# Substitutions in a nanobody against a Sphingopyxis DUF465 protein

The starting design is a 126-residue nanobody (VHH) that sits against a mostly helical stretch of its target, a DUF465 domain-containing protein from Sphingopyxis. All structures and binding outcomes here are computed predictions, not assay results.

Target sequence: MIFHPSFYRLTQLHRQLDDAERREARRRSVDPFRLLRLKTLKLVVKERLVALTLRSPALRPALAR

Starting design: AVQLQASGGGFVQPGGSLRLSCAASGFISGTAPFGWFRQAPGKEREFVSAIDWSAGVTYYADSVKGRFTISRDNSKNTVYLQMNSLRAEDTATYYCARRDYSSPHDDSRYSGPVVWGQGTQVTVSS

The predicted pose of the binder on its target:
């Protein structure tokens, strides 16, 4: 797989958002607005990743895996 | 400053339905979430549901999943809560609320107090 900077950054961002969401969900006093925001940002990043693979067929095998 | 006005409360029998509305006045910008909360006498205020204004992503408390539906109408600056299969334990004053985030790239470090609307009373009784 050829390295794609935008794909790499978005994948890392998705991992960071997922980690933050898991930490918030485990808190004693969950902030539902923060949790909603993290869920929303994860969705936005996922949609951008899908759009990127549709423009760059070389990336599709990485997402399918 | 944004002002919120909740309405649509009332008296209903168990199993009945109500639709709450929360109208926002002033301007709305960014991806500010809106939420519904409720408080029964002698109890702490509890989360019911929230929606992201821009993307429409929703989140529900376990106690209301499958019975309540949150939605929004951007053209009317209004958030709704459709409440079905109501139970006595849903009796409470319902409040809408929002929080502005200071950055579109933000994880969770922002900012802005929660803005609360006036409550609307929901009473479920046989």
């Amino acid at each position: 797989m050829i390295f794609h900077p935008s794909f790499y950054r978005l994948t890392q961002l998705h991992r960071q958002l997922d980690d933050a969401e898991r930490r918030e969900a485990r808190r004693r006093s969950v902030d539902p607005f923060r949790l909603l925001r993290l869920k929303t940002l994860k969705l936005v990043v996922k949609e951008r990743l899908v759009a990127l693979t549709l423009r760059s067929p070389a990336l599709r095998p990485a997402l399918a895996r | 400053a944004v002002q919120l006005q909740a309405s649509g409360g009332g008296f209903v029998q168990p199993g009945g339905s109500l639709r709450l509305s929360c109208a926002a006045s002033g301007f709305i910008s960014g991806t500010a979430p809106f939420g519904w909360f409720r408080q029964a006498p002698g109890k702490e205020r509890e989360f019911v549901s929230a929606i992201d204004w821009s993307a429409g992503v929703t989140y529900y408390a376990d106690s209301v999943k499958g019975r309540f539906t949150i939605s929004r109408d951007n053209s009317k600056n209004t958030v709704y809560l459709q409440m079905n299969s109501l139970r006595a334990e849903d009796t409470a004053t319902y409040y809408c609320a929002r929080r502005d985030y200071s950055s579109p790239h933000d994880d969770s470090r922002y900012s802005g107090p929660v803005v609360w609307g006036q409550g609307t009373q929901v009473t479920v009784s046989s």

Numbering runs sequentially along each chain and follows no antibody scheme. Target Phe33 is surrounded by binder Pro33, Phe37, Ala50, Ala97, Arg99 and Val114, while target Pro32 meets the binder's framework residues Phe37 and Phe47. Binder Arg99 also forms a salt bridge with target Asp31.

In the binder's CDR2 loop, Asp52 and Val57 lie against target Leu36 and Thr40, and Tyr59 covers target Pro32, Leu35 and Lys39. CDR1 and CDR3 both hydrogen-bond to target Arg37. Each round modifies the running best, initially this design.

## Round 1: Asp52→Phe, Tyr59→Phe, Asp106→Gln

What Asp52→Phe, Tyr59→Phe and Asp106→Gln do is reduce predicted binding. The variant cannot be placed reliably, so its contacts are unknown. A ring at binder position 52 may crowd target Leu36 and Thr40, but Tyr59 also loses its hydroxyl, and Asp106 its charge near target Arg37. The starting design stays.

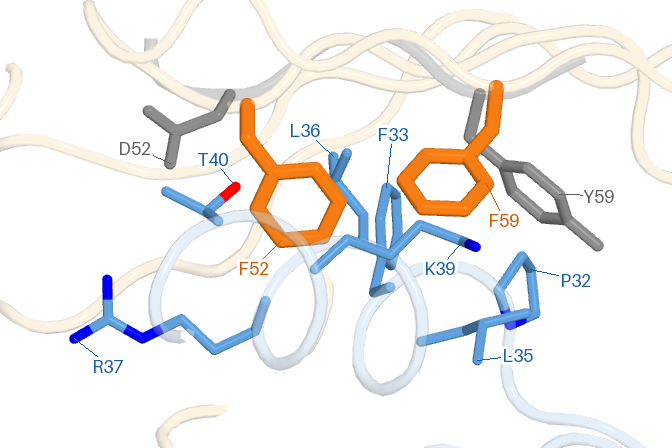
Tyr59→Phe and Asp52→Phe overlaid on the earlier pose near target Pro32, Leu36 and Thr40, with old side chains gray, new ones orange and target residues blue. Throughout, dashed lines are the polar contacts of just the one model drawn; the text follows the consensus of the predictions, so the two can differ.

## Round 2: Tyr101→Trp, Ser108→Asp, Val114→Leu

With Tyr101→Trp, Ser108→Asp and Val114→Leu, predicted binding is essentially untouched. Binder Trp101 still rests on target Arg37 but lacks the tyrosine's hydrogen bond to the backbone of target Phe33. Binder Leu114 keeps the hydrophobic contact with that phenylalanine, and position 108 gives up only a faint contact with target Arg34. None is carried forward.

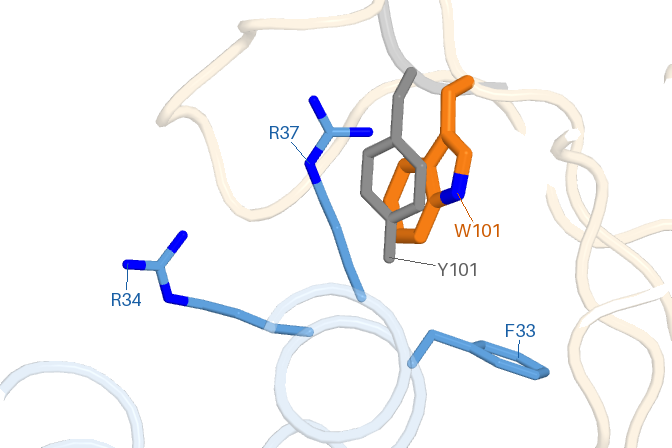
Tyr101→Trp beside target Phe33, Arg34 and Arg37.

## Round 3: Ala55→Ile, Val57→Thr, Pro104→Tyr

Judged against the running best, Ala55→Ile, Val57→Thr and Pro104→Tyr confer improved predicted binding. Binder Ala55 hardly reaches target Thr40, whereas the longer isoleucine lies against both it and target Val44. Binder Thr57 keeps valine's branched shape and contacts, adds a hydrogen bond to target Thr40 and touches target Lys39.

Binder position 104 loses its backbone hydrogen bond to target Arg37, so CDR2 seems the likelier source of the gain. All three substitutions are carried forward.

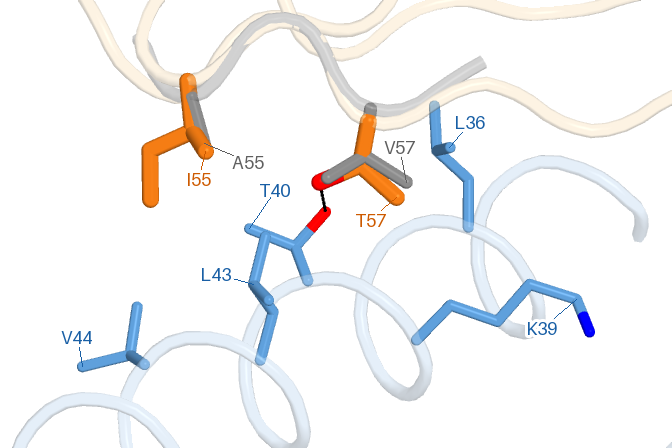
Val57→Thr and Ala55→Ile beside target Leu36, Lys39, Thr40 and Val44.

## Round 4: Pro33→Trp, Thr58→Ile, Arg99→Tyr

Here is what Pro33→Trp, Thr58→Ile and Arg99→Tyr do to this binder: they sharply lower predicted affinity. No dependable pose emerges. Tyrosine cannot reproduce the salt bridge from binder Arg99 to target Asp31, and two new rings may crowd target Phe33. Binder Thr58 has only a light contact with target Leu36 to lose. The set is dropped.

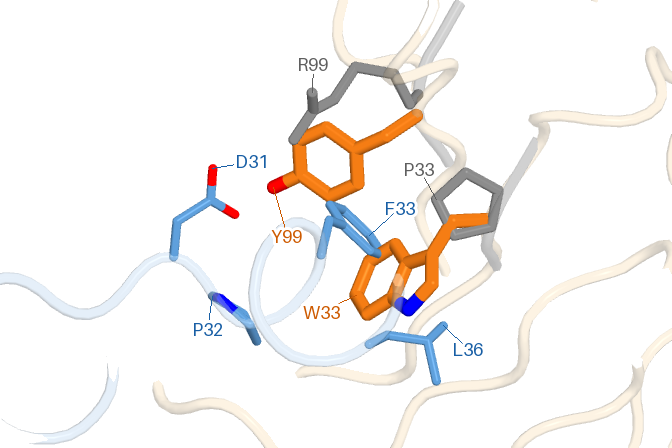
Arg99→Tyr and Pro33→Trp overlaid on the earlier pose near target Asp31 and Phe33.

## Round 5: Thr57→Tyr, Ala97→Ile, Arg99→Trp

Swap in Thr57→Tyr, Ala97→Ile and Arg99→Trp, and the nanobody is predicted to end up a much weaker binder. Its placement is uncertain, but the side chains that bond to target Thr40 and Asp31 are both gone, and binder positions 97 and 99 grow bulkier beside target Phe33. Any of these could contribute. The running best stands.

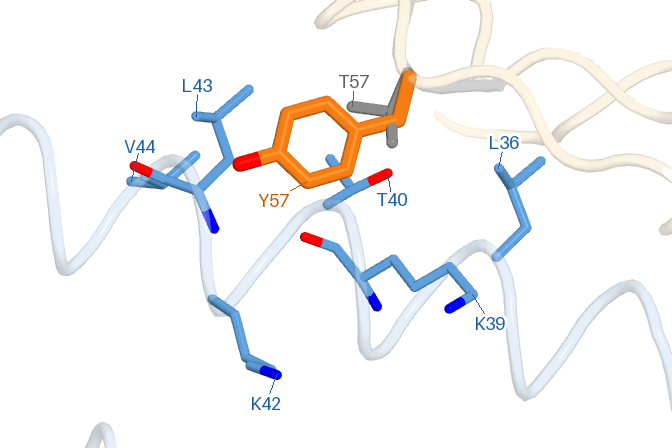
Thr57→Tyr overlaid on the earlier pose near target Leu36, Lys39, Thr40 and Leu43.

## Round 6: Pro33→Tyr, Thr57→Tyr, Ala97→Val

The net effect of Pro33→Tyr, Thr57→Tyr and Ala97→Val is to reduce modelled binding. The new contacts cannot be read with confidence. Binder Arg99 is retained here, so the cost plausibly comes from extra bulk around target Phe33 or from replacing the compact hydrogen-bond partner of target Thr40. Nothing is kept.

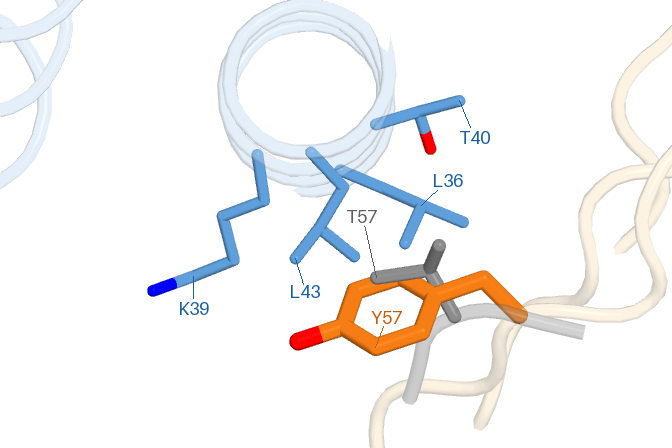
Thr57→Tyr beside target Leu36, Lys39, Thr40 and Leu43.

## Round 7: Ala50→Trp, Tyr59→Ile, Ala97→Tyr

If Ala50→Trp, Tyr59→Ile and Ala97→Tyr were made, binding would be expected to suffer badly. Both binder alanines border target Phe33, and large aromatics may fill the space its ring needs. Position 59 also loses the ring that covers target Pro32, Leu35 and Lys39. There is no trustworthy pose to confirm either explanation, and the variant is set aside.

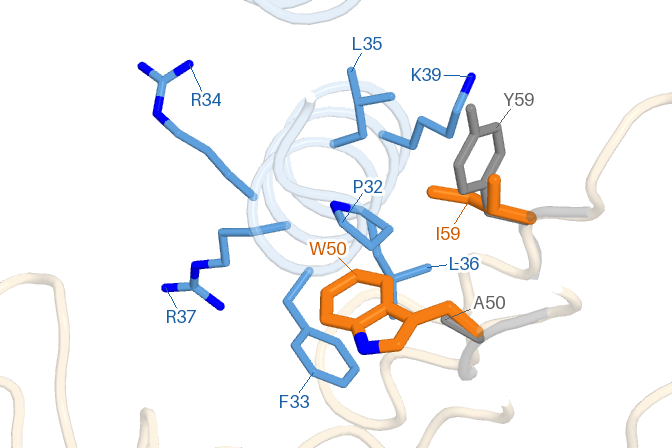
Tyr59→Ile and Ala50→Trp overlaid on the earlier pose near target Pro32, Phe33, Leu35 and Lys39.

## Round 8: Asp52→Val, Ala97→Val

Compared with the running best, Asp52→Val and Ala97→Val confer greatly diminished predicted binding. Binder Asp52 rests on target Thr40, and binder Ala97 grazes target Phe33; the variant has no reliable pose. Valine branches close to the backbone and may fit poorly at either site, and at 52 it also removes a charge. Neither is kept.

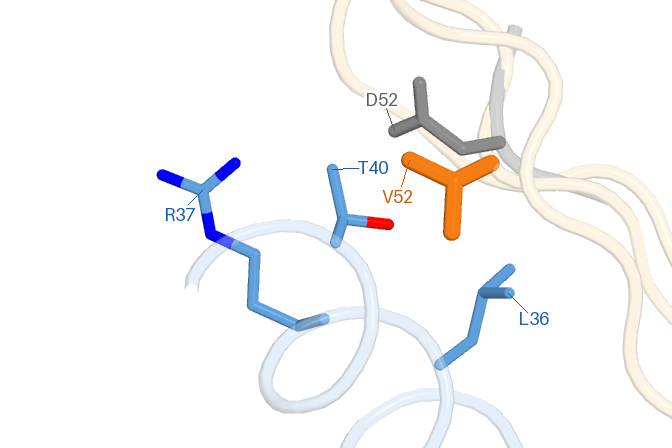
Asp52→Val overlaid on the earlier pose near target Leu36, Arg37 and Thr40.

## Round 9: Gly35→Asp, Asp52→Ile, Thr57→Val

Here is what Gly35→Asp, Asp52→Ile and Thr57→Val do: they lower computed affinity by a wide margin. The binding geometry is unresolved. Binder Gly35 lies just within reach of target Phe33, where aspartate could bury a charge beside a hydrophobic ring. The binder also loses Asp52 and the Thr57 hydroxyl, both next to target Thr40. The running best is unchanged.

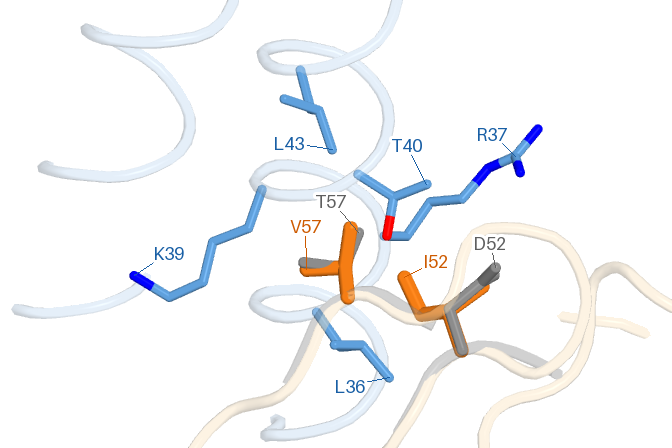
Asp52→Ile and Thr57→Val overlaid on the earlier pose near target Leu36, Arg37 and Thr40.

## Round 10: Pro33→Ala, Tyr59→Glu, Asp107→Val

Swap in Pro33→Ala, Tyr59→Glu and Asp107→Val, and the design ends up a far stronger predicted binder. Binder Ala33 keeps proline's contact with target Phe33. Binder Glu59 leaves target Pro32 and Leu35 for Leu36 and forms a salt bridge with target Lys39, though it approaches the like charge of target Glu21.

Where binder Asp107 has no stable contact, Val107 makes a backbone hydrogen bond to target Arg34 and finds a hydrophobic partner in target Leu38. Elsewhere, the backbones of binder Thr58 and Tyr104 gain hydrogen bonds to target Lys39 and Arg37, respectively, while binder Ala50 and Thr57 ease off target Phe33 and Leu36. The interface seems to resettle, and no single substitution can be credited. All three are carried forward.

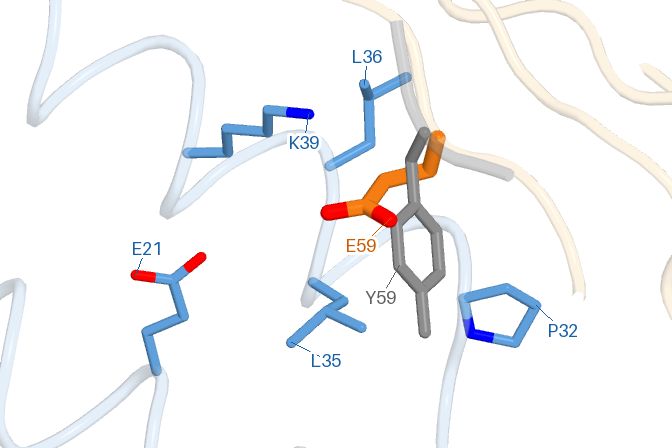
Tyr59→Glu beside target Glu21, Pro32, Leu35, Leu36 and Lys39.

## Round 11: Tyr104→Ile, Arg109→Gly

What Tyr104→Ile and Arg109→Gly do, basically, is leave predicted binding as it was. Binder Arg109 forms a salt bridge with target Glu24, hydrogen-bonds to the backbone of target Ser29 and lies against target Arg27 and Arg34. Glycine gives up nearly all of this. Binder position 104 also loses its bond to target Arg37, and Val107 its contact with target Leu38.

Relief of repulsion from target Arg27 may compensate, along with a new backbone hydrogen bond from binder Ser108 to target Arg34. The pair is not adopted.

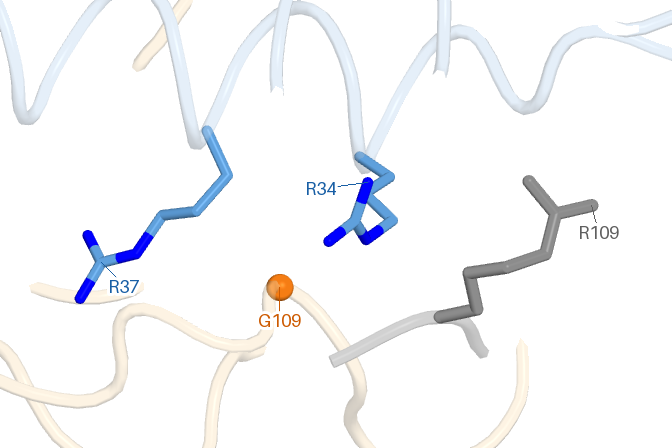
Arg109→Gly near target Arg34 and Arg37, with the old binder overlaid on the new pose.

## Round 12: Asp106→Gln, Val107→Ile

If Asp106→Gln and Val107→Ile were made, binding would be expected to stay about the same. Binder position 106 loses its backbone hydrogen bond to target Arg37. Ile107 keeps the backbone bond to target Arg34 but not the contact with target Leu38. Neither lost interaction appears essential, and the running best stays.

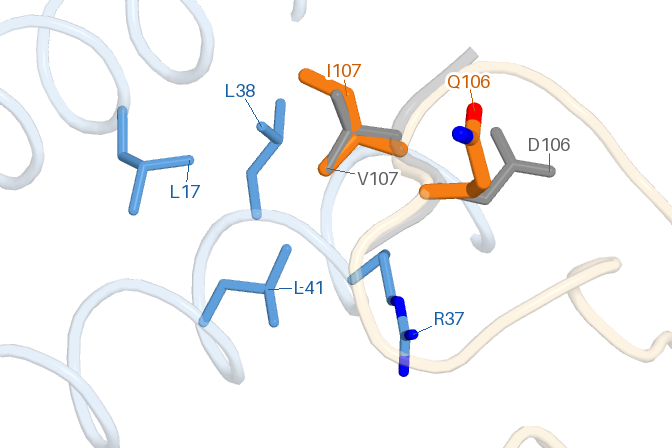
Val107→Ile and Asp106→Gln beside target Leu17, Arg37, Leu38 and Leu41.

## Round 13: Ala33→Trp, Ile51→Leu

Judged against the running best, Ala33→Trp and Ile51→Leu confer diminished modelled binding. Binder Trp33 still meets target Phe33, and position 51 only brushes target Leu36 either way. However, binder Arg99 loses its salt bridge to target Asp31, and binder Phe37 loses target Pro32.

In exchange, binder Phe47 and Ala50 reach target Phe33, binder Asp52 pairs with target Arg37, and binder Glu59 escapes target Glu21. The large indole may shift the target into a less favorable seat despite these gains. Both substitutions are dropped.

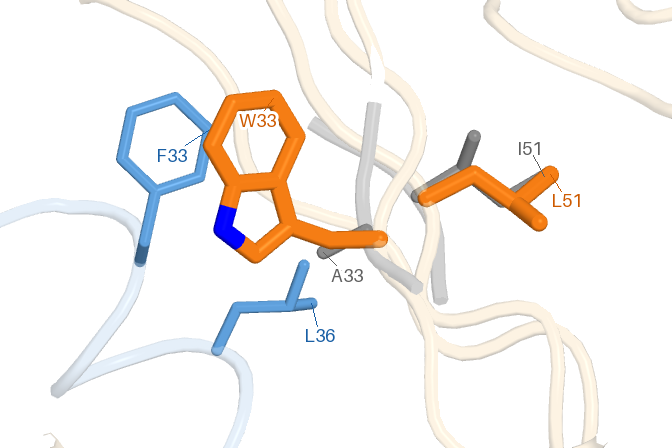
Ala33→Trp and Ile51→Leu beside target Phe33 and Leu36.

## Round 14: Asp52→His, Ile55→Asn, Glu59→Ser

Here is what Asp52→His, Ile55→Asn and Glu59→Ser do: they cut predicted affinity steeply. Binder His52 still lies against target Leu36 and Thr40, but polar Asn55 scarcely reaches target Thr40 and Val44, and short Ser59 loses target Lys39. Binder Thr57 gains contact with target Leu36 and Lys39 yet loses its hydrogen bond to target Thr40. A looser CDR2 grip is the likely cause, and nothing is kept.

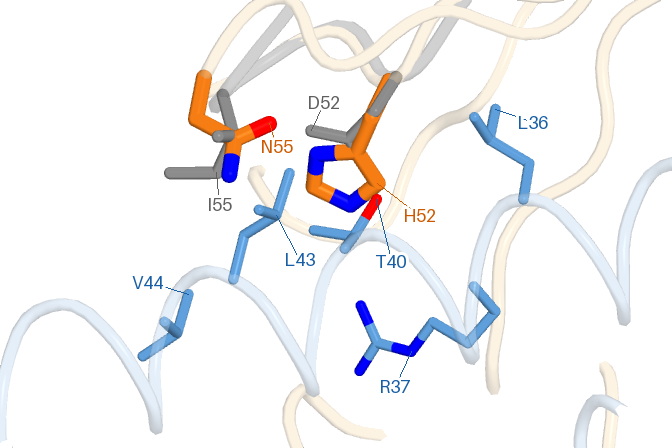
Asp52→His and Ile55→Asn beside target Leu36, Thr40 and Val44.

## Round 15: Asp52→Ser, Thr58→Met

Swap in Asp52→Ser and Thr58→Met, and the prediction is a weaker binder. Binder Met58 preserves the backbone hydrogen bond to target Lys39, which needs no particular side chain. The smaller Ser52 only skims target Leu36 and Thr40, making it the likelier cause. The running best stands.

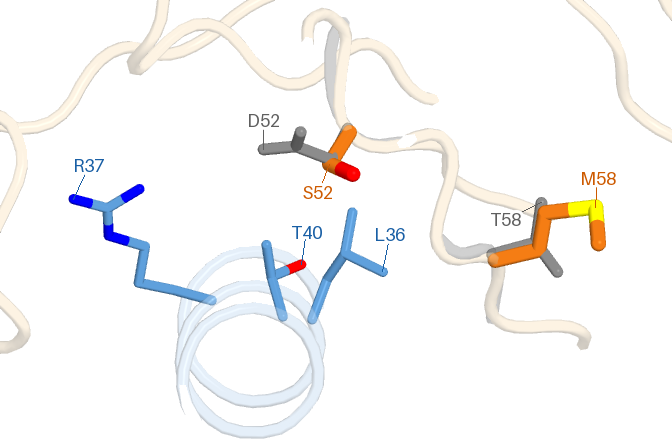
Asp52→Ser and Thr58→Met beside target Leu36, Arg37 and Thr40.

## Round 16: Glu59→Tyr, Tyr104→Ile

What Glu59→Tyr and Tyr104→Ile do is leave computed binding about where it was. Binder Tyr59 again covers target Pro32, Leu35 and Lys39, while the salt bridge and the backbone bond from binder Thr58 to that lysine disappear. Binder Thr57 takes over target Leu36 from binder Asp52, and Ile104 keeps the backbone bond to target Arg37.

Tyrosine's broad surface appears to make up for the charge pair, which suggests that Glu59 alone does not explain round 10. Neither substitution is adopted.

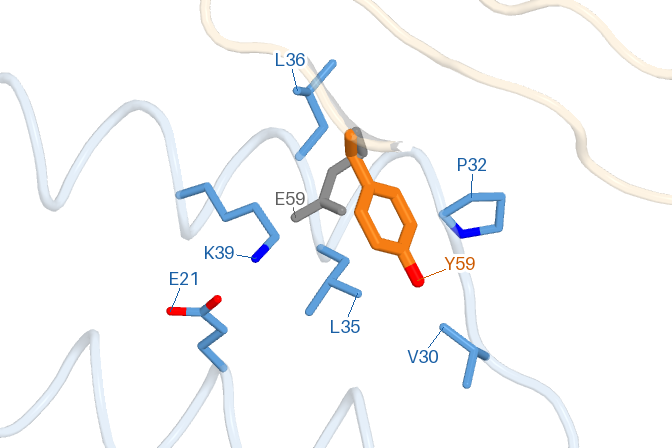
Glu59→Tyr beside target Glu21, Pro32, Leu35 and Lys39.

## Round 17: Gly30→Ser, His105→Phe

With Gly30→Ser and His105→Phe, binding is predicted to improve. Binder His105 only grazes target Arg37 and Leu41, whereas the more hydrophobic phenylalanine settles against that leucine. Binder Ser30 gains a faint contact with target Arg37, and binder Asp52 loses target Leu36. The new ring contact is the likelier contributor, though it is not tested alone. Both substitutions are carried forward.

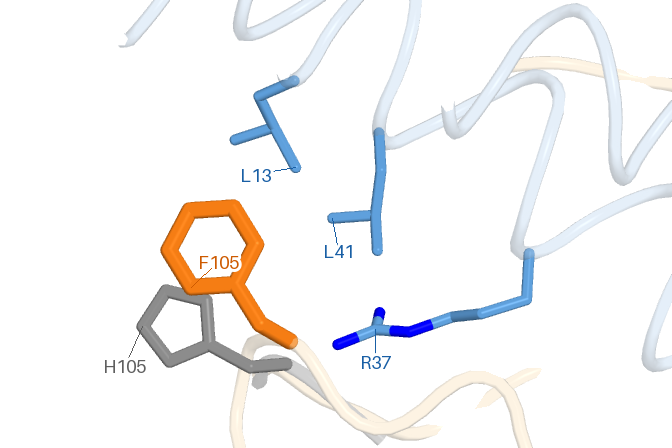
His105→Phe beside target Leu13, Arg37 and Leu41.

## The resulting design

The overall best is the round 17 design: AVQLQASGGGFVQPGGSLRLSCAASGFISSTAAFGWFRQAPGKEREFVSAIDWSIGTTEYADSVKGRFTISRDNSKNTVYLQMNSLRAEDTATYYCARRDYSSYFDVSRYSGPVVWGQGTQVTVSS

It carries Gly30→Ser, Pro33→Ala, Ala55→Ile, Val57→Thr, Tyr59→Glu, Pro104→Tyr, His105→Phe and Asp107→Val. Its predicted binding is far better than the starting design's, and its interface is modelled with moderate confidence.

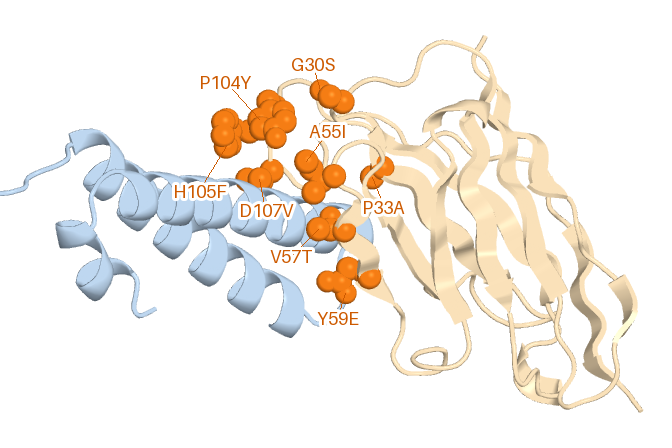
The whole final complex, with the target pale blue, the binder pale orange and side chains that differ from the start as orange spheres.

## What this target wants from a binder

Every substitution is tested in company, so preferences at single positions are inferences. Around target Pro32 and Phe33, the predictions favor a pocket with binder aromatics Phe37 and Phe47, small residues at 33, 35, 50 and 97, and Arg99 to pair with target Asp31.

Along the target helix from Leu36 to Val44, they favor aspartate at binder position 52, hydrophobic isoleucine at 55 and hydrogen-bonding threonine at 57. Either glutamate or tyrosine at 59 can engage target Lys39. In CDR3, they favor hydrophobic residues at 105 and 107, near target Leu41 and Leu38, with backbone hydrogen bonds to target Arg34 and Arg37. Binder positions 104, 106 and 109 appear more tolerant.

The predictions disfavor adding bulk or a buried charge around target Phe33, replacing binder Asp52 or Arg99, and trading the binder's contacts at 55 and 59 for small polar side chains.